# Nanobody swaps against a Flavobacteriia glyoxalase

The nanobody covers a mostly helical surface of a glyoxalase from Flavobacteriia bacterium, where aliphatic side chains mix with small polar ones. Structures and outcomes alike are computed, and nothing here was measured.

Target sequence: MRKEDKLLGLREEILTKKSEQTPIEQFQNSTIRPILKYQHSILIVFFSSNVHVQYIVSANFSSLKKQNQLKLFVSKQLAFRAQLLGIVTGLFTDAEFEFYLSEKVNLDKRIANMILERFYSTLV

Starting nanobody: QVQLQESGGGLVQAGGSLRLSCAASGSVSSDSVMGWYRQAPGKQREFVAISYRSLTVYAGSVKGRFTISRDNAKNTVYLQMNSLEPEDTAVYYCNVLSEEGGYWGQGTQVTVSA

Here is the predicted structure of the unmutated complex.
Amino acid sequence: MRKEDKLLGLREEILTKKSEQTPIEQFQNSTIRPILKYQHSILIVFFSSNVHVQYIVSANFSSLKKQNQLKLFVSKQLAFRAQLLGIVTGLFTDAEFEFYLSEKVNLDKRIANMILERFYSTLV
Amino acid sequence: QVQLQESGGGLVQAGGSLRLSCAASGSVSSDSVMGWYRQAPGKQREFVAISYRSLTVYAGSVKGRFTISRDNAKNTVYLQMNSLEPEDTAVYYCNVLSEEGGYWGQGTQVTVSA
């Protein structure tokens, strides 16, 4: 079994309406979202293992303030951010990784924001 | 509102064992993160062990010696601490993360004498 077949076999297909999607939106919906679903527990645990994340979510803050503080933390803590991105990008096929590199600046931002949204919806 | 009640800390000789318990009162989702952190004097609070769904993870310094477990029916998380070393001396905190927010216990002192 080829590496590509093994990687694609890990994912559940997420059905979306495809009437008008840019290439980045198509990649987001067909590649990133299924990987986020597969990696959900690892992402939650990775966030939860960081003591500064725990201080933010345990503080007497509004949900909006918690979300803003988490977004700021991820934007400024470059090693933590790179690790979050790696949890997702490490599961790309060769073709998906080539596309990712061609749009890296935009896709890094999207992946980070989607990871944050998943954490917000689960624990914030 | 979730309240956490920790128990099981104390003084123990090096090489000994302790079992910490933390019971959560109130309704805690089954999709909650439960874990243990510790804080030694003059140091920052650090991750010890986390349980979430089918995952359990440990800090490298305790892996193989400590075991986290949880009983979702009782909303209780445990930390079995074996082969304790003086470096394990700290206040141990129970932590629960859920959709209602994050909660810390008051902490329980563990002191390991040489």
């Amino acid at each position: 079994m080829r590496k590509e077949d093994k990687l694609l076999g890990l994912r559940e297909e997420i059905l979306t309406k495809k009437s008008e999607q840019t290439p980045i939106e198509q990649f987001q919906n067909s590649t990133i979202r299924p990987i986020l679903k597969y990696q959900h527990s690892i992402l939650i645990v990775f966030f939860s293992s960081n003591v500064h994340v725990q201080y933010i979510v345990s503080a007497n803050f509004s949900s909006l303030k918690k979300q803003n503080q988490l977004k700021l933390f991820v934007s400024k803590q470059l090693a933590f951010r790179a690790q979050l991105l790696g949890i997702v990008t490490g599961l790309f096929t060769d073709a998906e990784f080539e596309f990712y590199l061609s749009e890296k600046v935009n896709l890094d931002k999207r992946i980070a924001n989607m990871i944050l949204e998943r954490f917000y919806s689960t624990l914030v | 509102q979730v309240q956490l009640q920790e128990s099981g800390g104390g003084l123990v000789q090096a090489g000994g064992s302790l079992r910490l318990s933390c019971a959560a009162s109130g309704s805690v989702s089954s999709d909650s993160v439960m874990g243990w952190y510790r804080q030694a004097p003059g140091k920052q609070r650090e991750f010890v062990a986390i349980s979430y769904r089918s995952l359990t993870v440990y800090a490298g310094s305790v892996k193989g010696r400590f075991t986290i477990s949880r009983d979702n029916a009782k909303n209780t998380v445990y930390l079995q601490m074996n082969s304790l070393e003086p470096e394990d001396t700290a206040v141990y905190y129970c932590n629960v993360l859920s959709e209602e927010g994050g909660y810390w216990g008051q902490g329980t002192q563990v002191t390991v004498s040489a």

Numbering is sequential along each chain, not by an antibody scheme. Initially, binder CDR2 lies along target His40 to Ser49, and CDR1 and CDR3 reach target Leu123. Binder Tyr37, Asn95 and Trp104 hydrogen-bond to target Ser48, Gln54 and Ser58, respectively. Each step makes swaps in the binder and is compared with the running best, initially the starting nanobody.

## p.Gly102Gln/p.Tyr103Phe

In CDR3, Gly102 grazes target Val57 and Ser58, and Tyr103 grazes that serine. The variant is far inferior by the score. No reliable pose emerges; glutamine may crowd the helix, though neither swap is isolated.

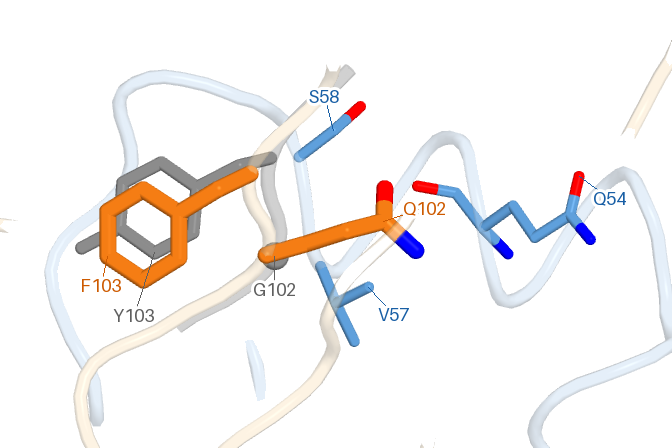
Swaps p.Gly102Gln/p.Tyr103Phe beside target Gln54, Val57 and Ser58, with old side chains gray, new ones orange and target residues blue. Dashes in these pictures mark polar contacts in a single prediction; the discussion ignores those that don't recur across predictions.

## p.Val33Ile/p.Ser98Thr/p.Gly102Ser

CDR1 Val33 rests against target Leu123, CDR3 Ser98 skims target Thr122 and Leu123, and Gly102 borders target Val57. These swaps are predicted to weaken binding greatly. The placement becomes uncertain, perhaps because all three add bulk.

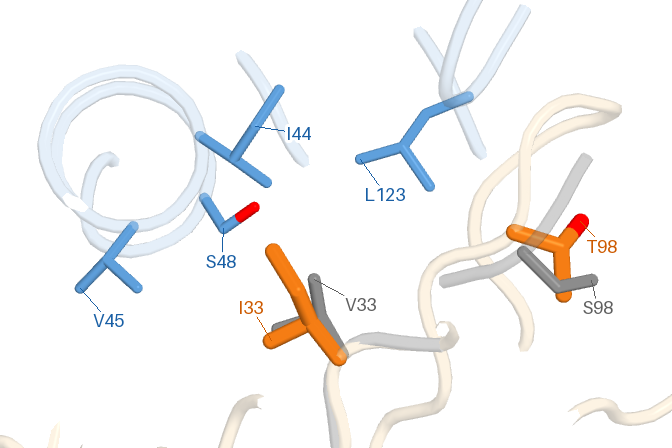
Swaps p.Val33Ile/p.Ser98Thr, overlaid on the earlier pose, near target Ser48 and Leu123.

## p.Ser32Ala/p.Tyr52His/p.Gly102Ser

CDR1 Ser32 lacks steady contacts, and Gly102 borders target Val57. CDR2 Tyr52 hydrogen-bonds to target His40 and lies against His40, Ser41, Ile44 and Val45. By the score, the result is much inferior. It has no dependable pose, and histidine may be too short and polar to replace tyrosine.

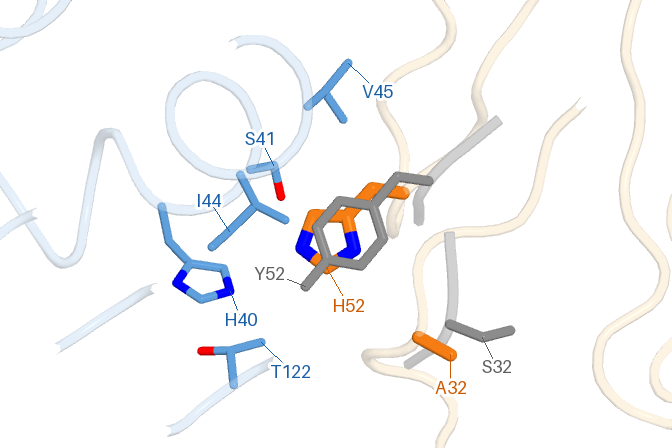
Swaps p.Tyr52His/p.Ser32Ala with target His40, Ile44 and Thr122.

## p.Ile50Leu/p.Val57Ala

In CDR2, Ile50 covers target Val45, Ser48 and Ser49, and binder Val57 also meets that valine. The pair is predicted to strengthen binding and becomes the running best. Leu50 keeps the same partners, while Ala57 only brushes target Val45. Leucine's branching may fit the helix better, but the swaps are not separated. In this design, binder Gly102 forms a backbone hydrogen bond with target Val57.

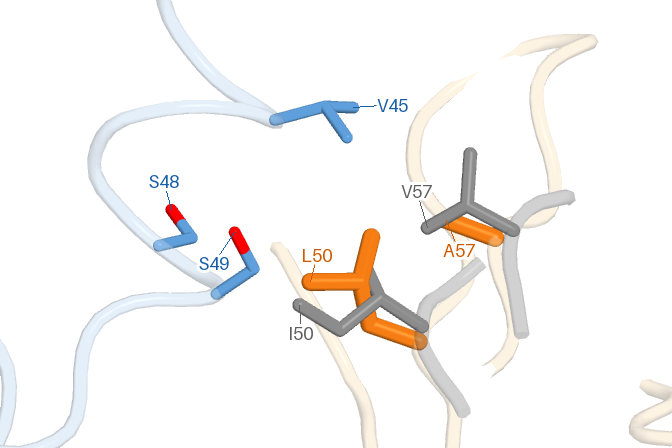
Swaps p.Ile50Leu/p.Val57Ala against target Val45, Ser48 and Ser49.

## p.Leu50Phe/p.Ser98Ala/p.Gly102Asp

Leu50 covers target Val45, Ser48 and Ser49, Ser98 skims the target's C-terminus, and Gly102 bonds to target Val57. The combination is far inferior by the score. No convincing complex forms, possibly because phenylalanine or aspartate overfills its site.

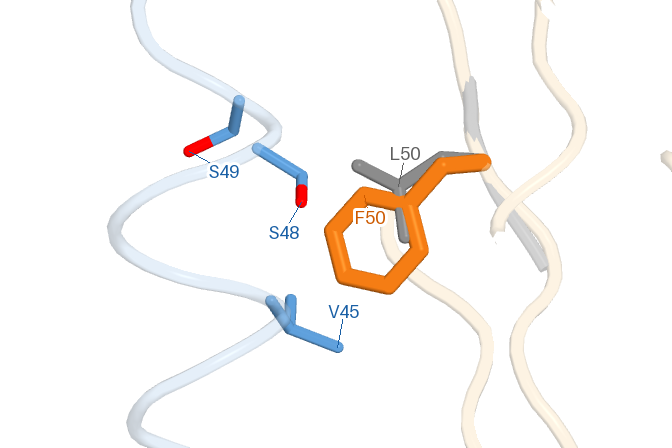
Swap p.Leu50Phe, overlaid on the earlier pose, at target Val45, Ser48 and Ser49.

## p.Val33Gln/p.Ala57Arg

Val33 now contacts target Ser48 and Leu123, while Ala57 brushes target Val45. Predicted binding weakens sharply. The pose is unresolved; long polar side chains probably suit these partly nonpolar sites poorly.

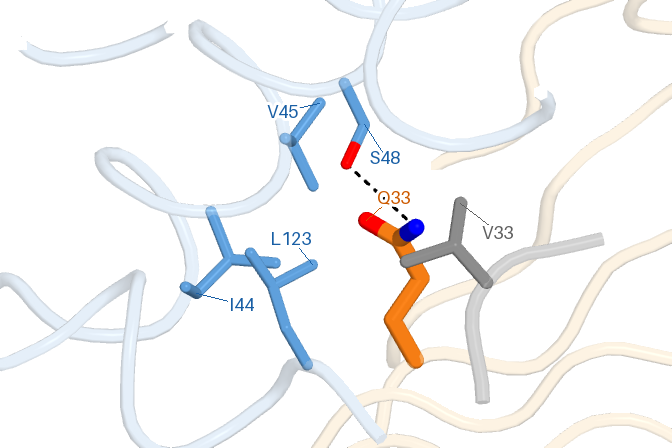
Swap p.Val33Gln near target Ile44, Ser48 and Leu123.

## p.Val33Ile/p.Leu55Ile

Val33 meets target Ser48 and Leu123, and CDR2 Leu55 lies on target Ser41, Ile42 and Val45. This variant is inferior by the score. Both isoleucines keep those partners, and Ile33 adds target Ile44, but binder Gly102 loses its backbone bond. The altered shapes may shift the nanobody.

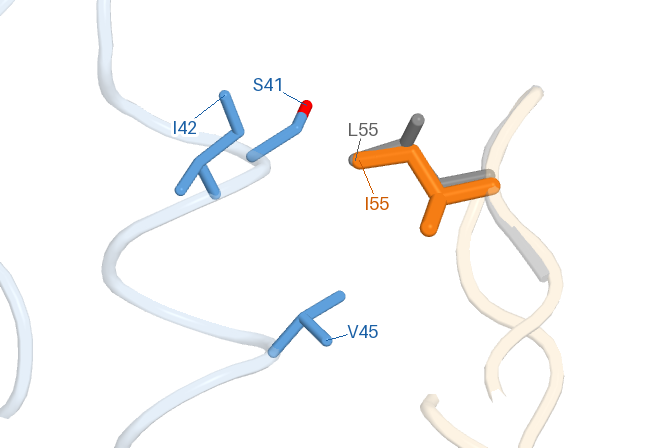
Swap p.Leu55Ile at target Ser41, Ile42 and Val45.

## p.Asp31Leu/p.Tyr52His/p.Gly102Gln

CDR1 Asp31 grazes target Thr122 and Leu123, while Tyr52 and Gly102 bond to target His40 and Val57, respectively. The swaps are predicted to weaken binding greatly. No trustworthy pose remains, plausibly because two anchors change together.

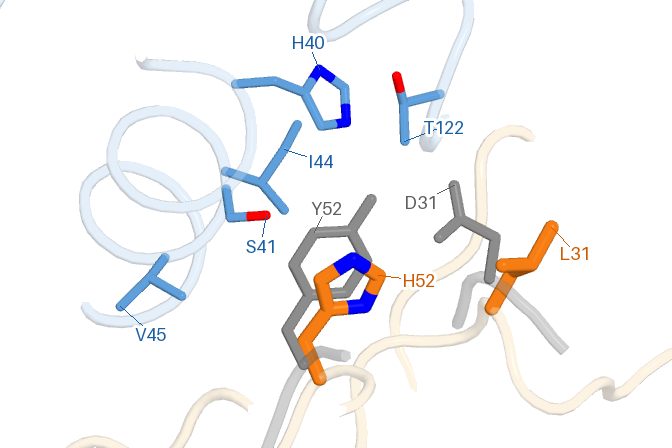
Swaps p.Tyr52His/p.Asp31Leu, overlaid on the earlier pose, near target His40, Ile44 and Thr122.

## p.Asp31Trp/p.Arg53Gln/p.Glu100Gly

Asp31 skims target Thr122 and Leu123, CDR2 Arg53 skims target His40 and Ser41, and CDR3 Glu100 has no stable partner. Superior by the score, this design becomes the running best.

Trp31 and Gln53 make no lasting contacts, but the Gly100 backbone hydrogen-bonds to target Lys66 and the backbone of target Leu123. Binder Tyr37 gains a bond to the target Asn50 backbone, and binder Leu97 and Trp104 reach target Phe119 and Tyr55, respectively. Binder Val33 releases target Leu123, and Leu97 leaves target Gln54. Glycine's flexibility may let CDR3 settle closer, although its effect is not isolated.

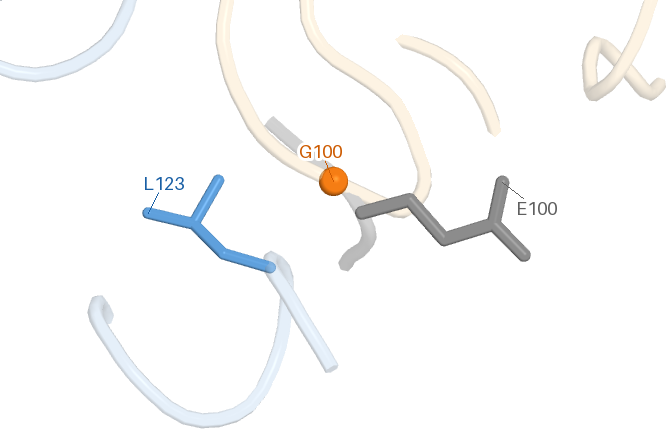
Swap p.Glu100Gly beside target Leu123.

## p.Ala57Gly/p.Gly101Gln/p.Tyr103His

All three old residues touch lightly: Ala57 at target Val45, Gly101 at target Val57, Lys66 and Leu123, and Tyr103 at target Ser58. Binding is predicted to weaken greatly. The placement is unreliable, perhaps because glutamine disturbs the glycine-rich turn.

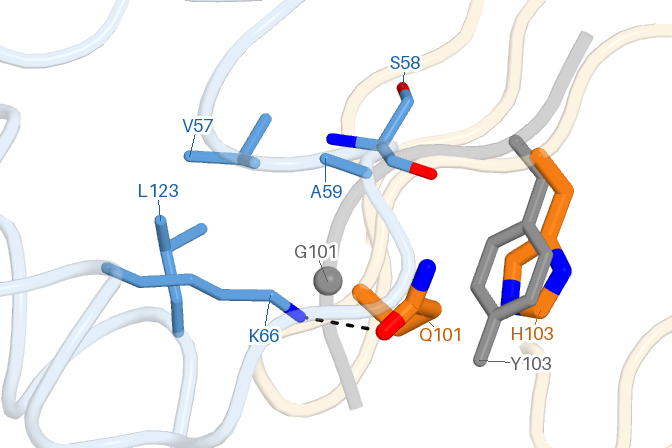
Swaps p.Gly101Gln/p.Tyr103His near target Val57, Ser58 and Lys66.

## p.Leu55Glu/p.Ser98Asn/p.Gly102Leu

Leu55 covers target Ser41, Ile42 and Val45, Ser98 grazes target Thr122 and Leu123, and Gly102 bonds to target Val57. The set proves far inferior by the score. No clear pose results; charge on the nonpolar patch or bulk in the turn could be responsible.

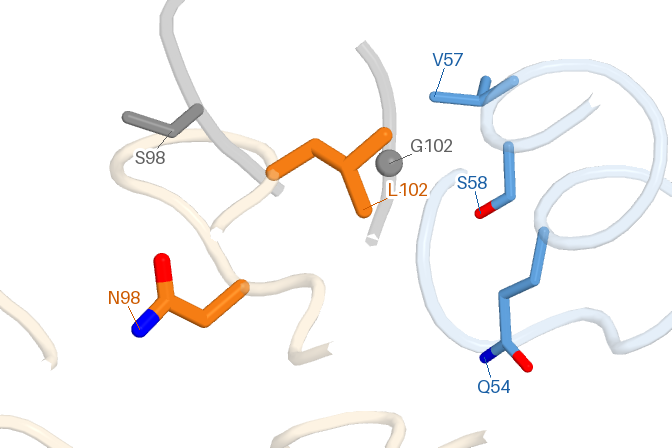
Swaps p.Gly102Leu/p.Ser98Asn with target Gln54, Val57 and Ser58.

## p.Leu55Ile/p.Gly102Ser/p.Tyr103Phe

Leu55 lies on target Ser41, Ile42 and Val45, Gly102 bonds to target Val57, and Tyr103 brushes target Ser58. Predicted binding weakens substantially. Ile55 keeps its partners and Phe103 disengages. Ser102 trades the backbone bond for a bond to target Gln54 and packing against target Val57 and Ser58. Binder Tyr37 loses target Asn50 and Gln54, and binder Leu97 loses target Val57, suggesting that even serine displaces its neighbours.

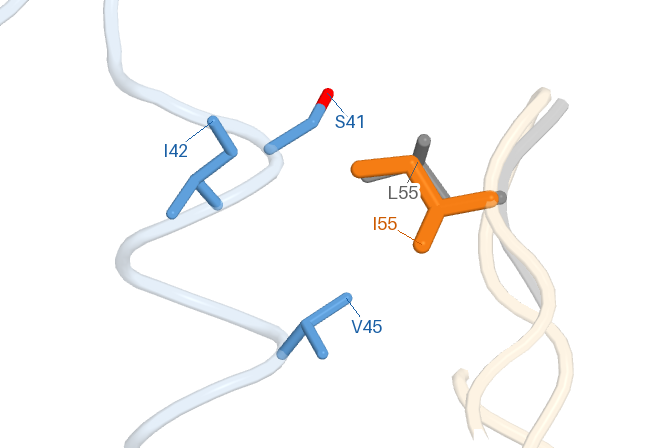
Swap p.Leu55Ile beside target Ser41, Ile42 and Val45.

## p.Gln53Arg/p.Leu55Met/p.Glu99Thr

Gln53 has no steady partner, Leu55 covers target Ser41, Ile42 and Val45, and CDR3 Glu99 skims target Leu123 and Val124. These swaps are predicted to strengthen binding and are carried forward. The restored Arg53 makes no steady contact, Met55 keeps only target Ser41 and Val45, and Thr99 touches as lightly as glutamate did. The contacts do not explain the gain.

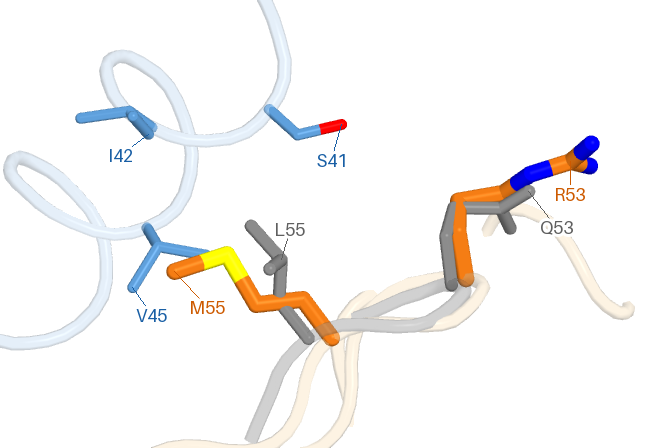
Swaps p.Leu55Met/p.Gln53Arg near target Ser41, Ile42 and Val45.

## p.Tyr52Val/p.Thr99Met/p.Gly100Tyr

Tyr52 bonds to target His40, Thr99 skims the target's C-terminus, and Gly100 bonds to target Lys66 and Leu123. The outcome is much inferior by the score. No pose is secure; valine cannot supply tyrosine's hydroxyl, and Tyr100 may obstruct the turn.

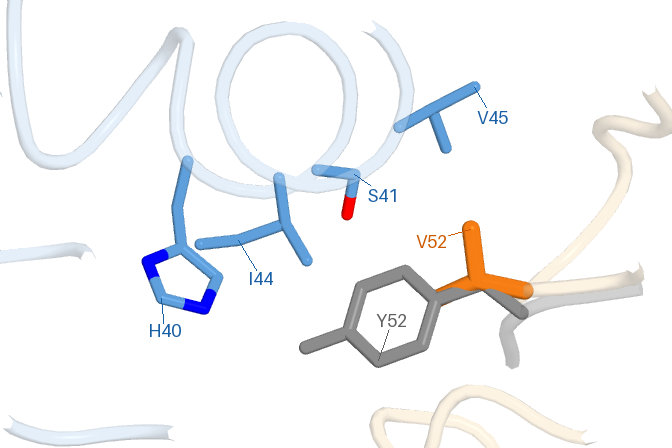
Swap p.Tyr52Val at target His40, Ser41, Ile44 and Val45.

## p.Tyr52Arg/p.Gly102Lys

Tyr52 spans target His40, Ser41, Ile44 and Val45, and Gly102 bonds to target Val57. The pair is predicted to weaken binding greatly. The placement is doubtful, and flexible cations probably reproduce neither a flat ring nor a compact turn.

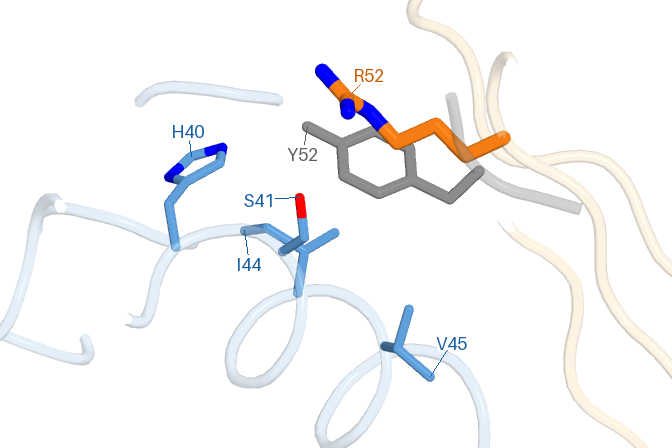
Swap p.Tyr52Arg, overlaid on the earlier pose, at target His40, Ile44 and Val45.

## p.Leu50Ile/p.Met55Ile/p.Gly100Asp

Leu50 and Met55 share target Val45, and Gly100 bonds to target Lys66 and Leu123. By the score, the variant is far inferior. Ile55 regains target Ile42, but Ile50 loses target Ser49, Asp100 makes neither bond, and binder Tyr37 releases target Asn50. The lost hydrogen bonds may outweigh the added packing.

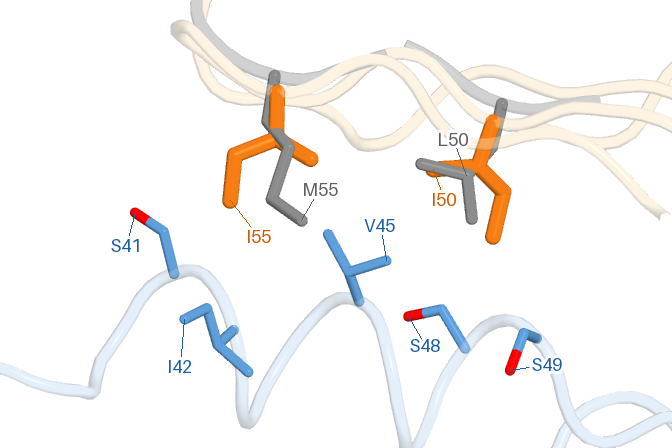
Swaps p.Met55Ile/p.Leu50Ile along target Ile42, Val45 and Ser49.

## p.Leu50Ile/p.Gly100Asp

Leu50 covers target Val45, Ser48 and Ser49, while Gly100 holds target Lys66 and Leu123. Predicted binding weakens greatly, so the preceding decline does not require p.Met55Ile. Ile50 retains only target Ser48, and Asp100 merely grazes its neighbours. Backbone geometry seems to matter more here than an acid near the lysine.

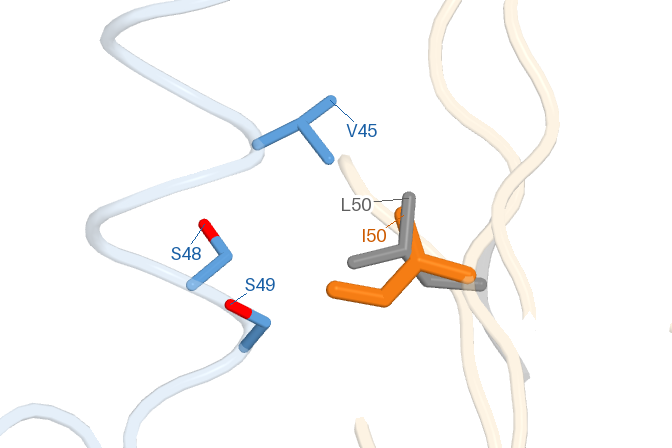
Swap p.Leu50Ile against target Val45, Ser48 and Ser49.

## p.Leu50Tyr/p.Leu97Ile/p.Gly100Asp

Leu50 covers target Val45, Ser48 and Ser49, CDR3 Leu97 nestles against target Val57, Phe119 and Leu123, and Gly100 bonds to target Lys66 and Leu123. The design is much inferior by the score. It lacks a credible pose, perhaps because ring bulk and altered branching compound the loss of glycine.

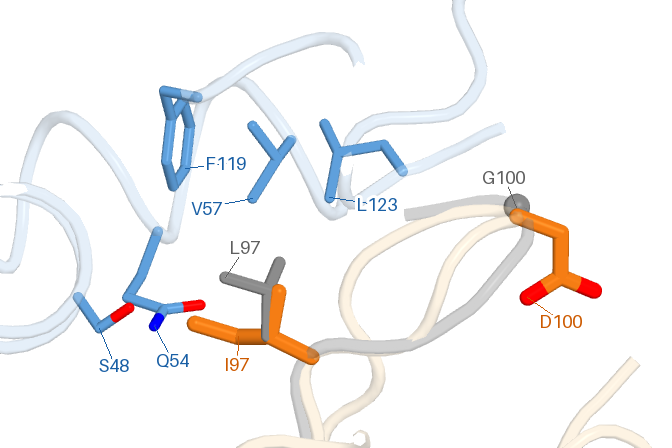
Swaps p.Leu97Ile/p.Gly100Asp, overlaid on the earlier pose, near target Val57, Phe119 and Leu123.

## p.Asn95Asp/p.Gly100Tyr

CDR3 Asn95 hydrogen-bonds to target Gln54, and Gly100 to target Lys66 and Leu123. The swaps are predicted to weaken binding greatly. No firm pose emerges; aspartate removes a hydrogen-bond donor, and tyrosine may crowd the turn.

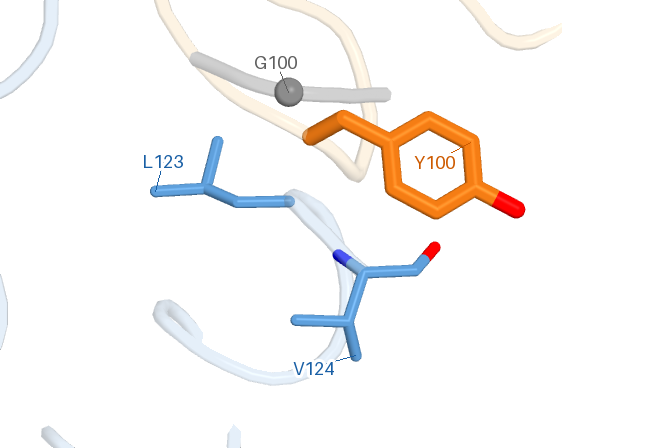
Swap p.Gly100Tyr, overlaid on the earlier pose, beside target Leu123 and Val124.

## The resulting design and what the predictions favor

The overall best carries p.Asp31Trp/p.Ile50Leu/p.Leu55Met/p.Val57Ala/p.Glu99Thr/p.Glu100Gly. It is far superior to the start by the score, with a confidently predicted interface.

Final nanobody: QVQLQESGGGLVQAGGSLRLSCAASGSVSSWSVMGWYRQAPGKQREFVALSYRSMTAYAGSVKGRFTISRDNAKNTVYLQMNSLEPEDTAVYYCNVLSTGGGYWGQGTQVTVSA

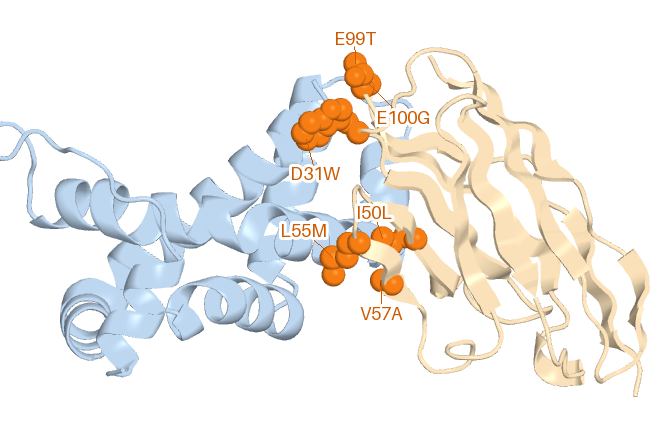
The whole final complex, target pale blue and binder pale orange, with side chains that differ from the start as orange spheres.

Along the helix bearing target Val45, the predictions favor leucine at binder position 50, flexible, nonpolar methionine at 55, and tyrosine at 52, whose ring packs while its hydroxyl can reach target His40. In CDR3, they favor Leu97 against target Val57, Phe119 and Leu123, an amide at 95 for target Gln54, and glycines at 100 and 102 for close backbone hydrogen bonding. Framework Tyr37, Phe47 and Trp104, never swapped, supply aromatic packing, with Tyr37 bonding to the target backbone from Ser48 to Asn50 and Trp104 to target Ser58.

The predictions disfavor side chains at binder positions 100 to 102, replacement of Tyr52, rings at 50, and isoleucine or glutamate at 55. Because swaps always come in groups, each preference remains an inference.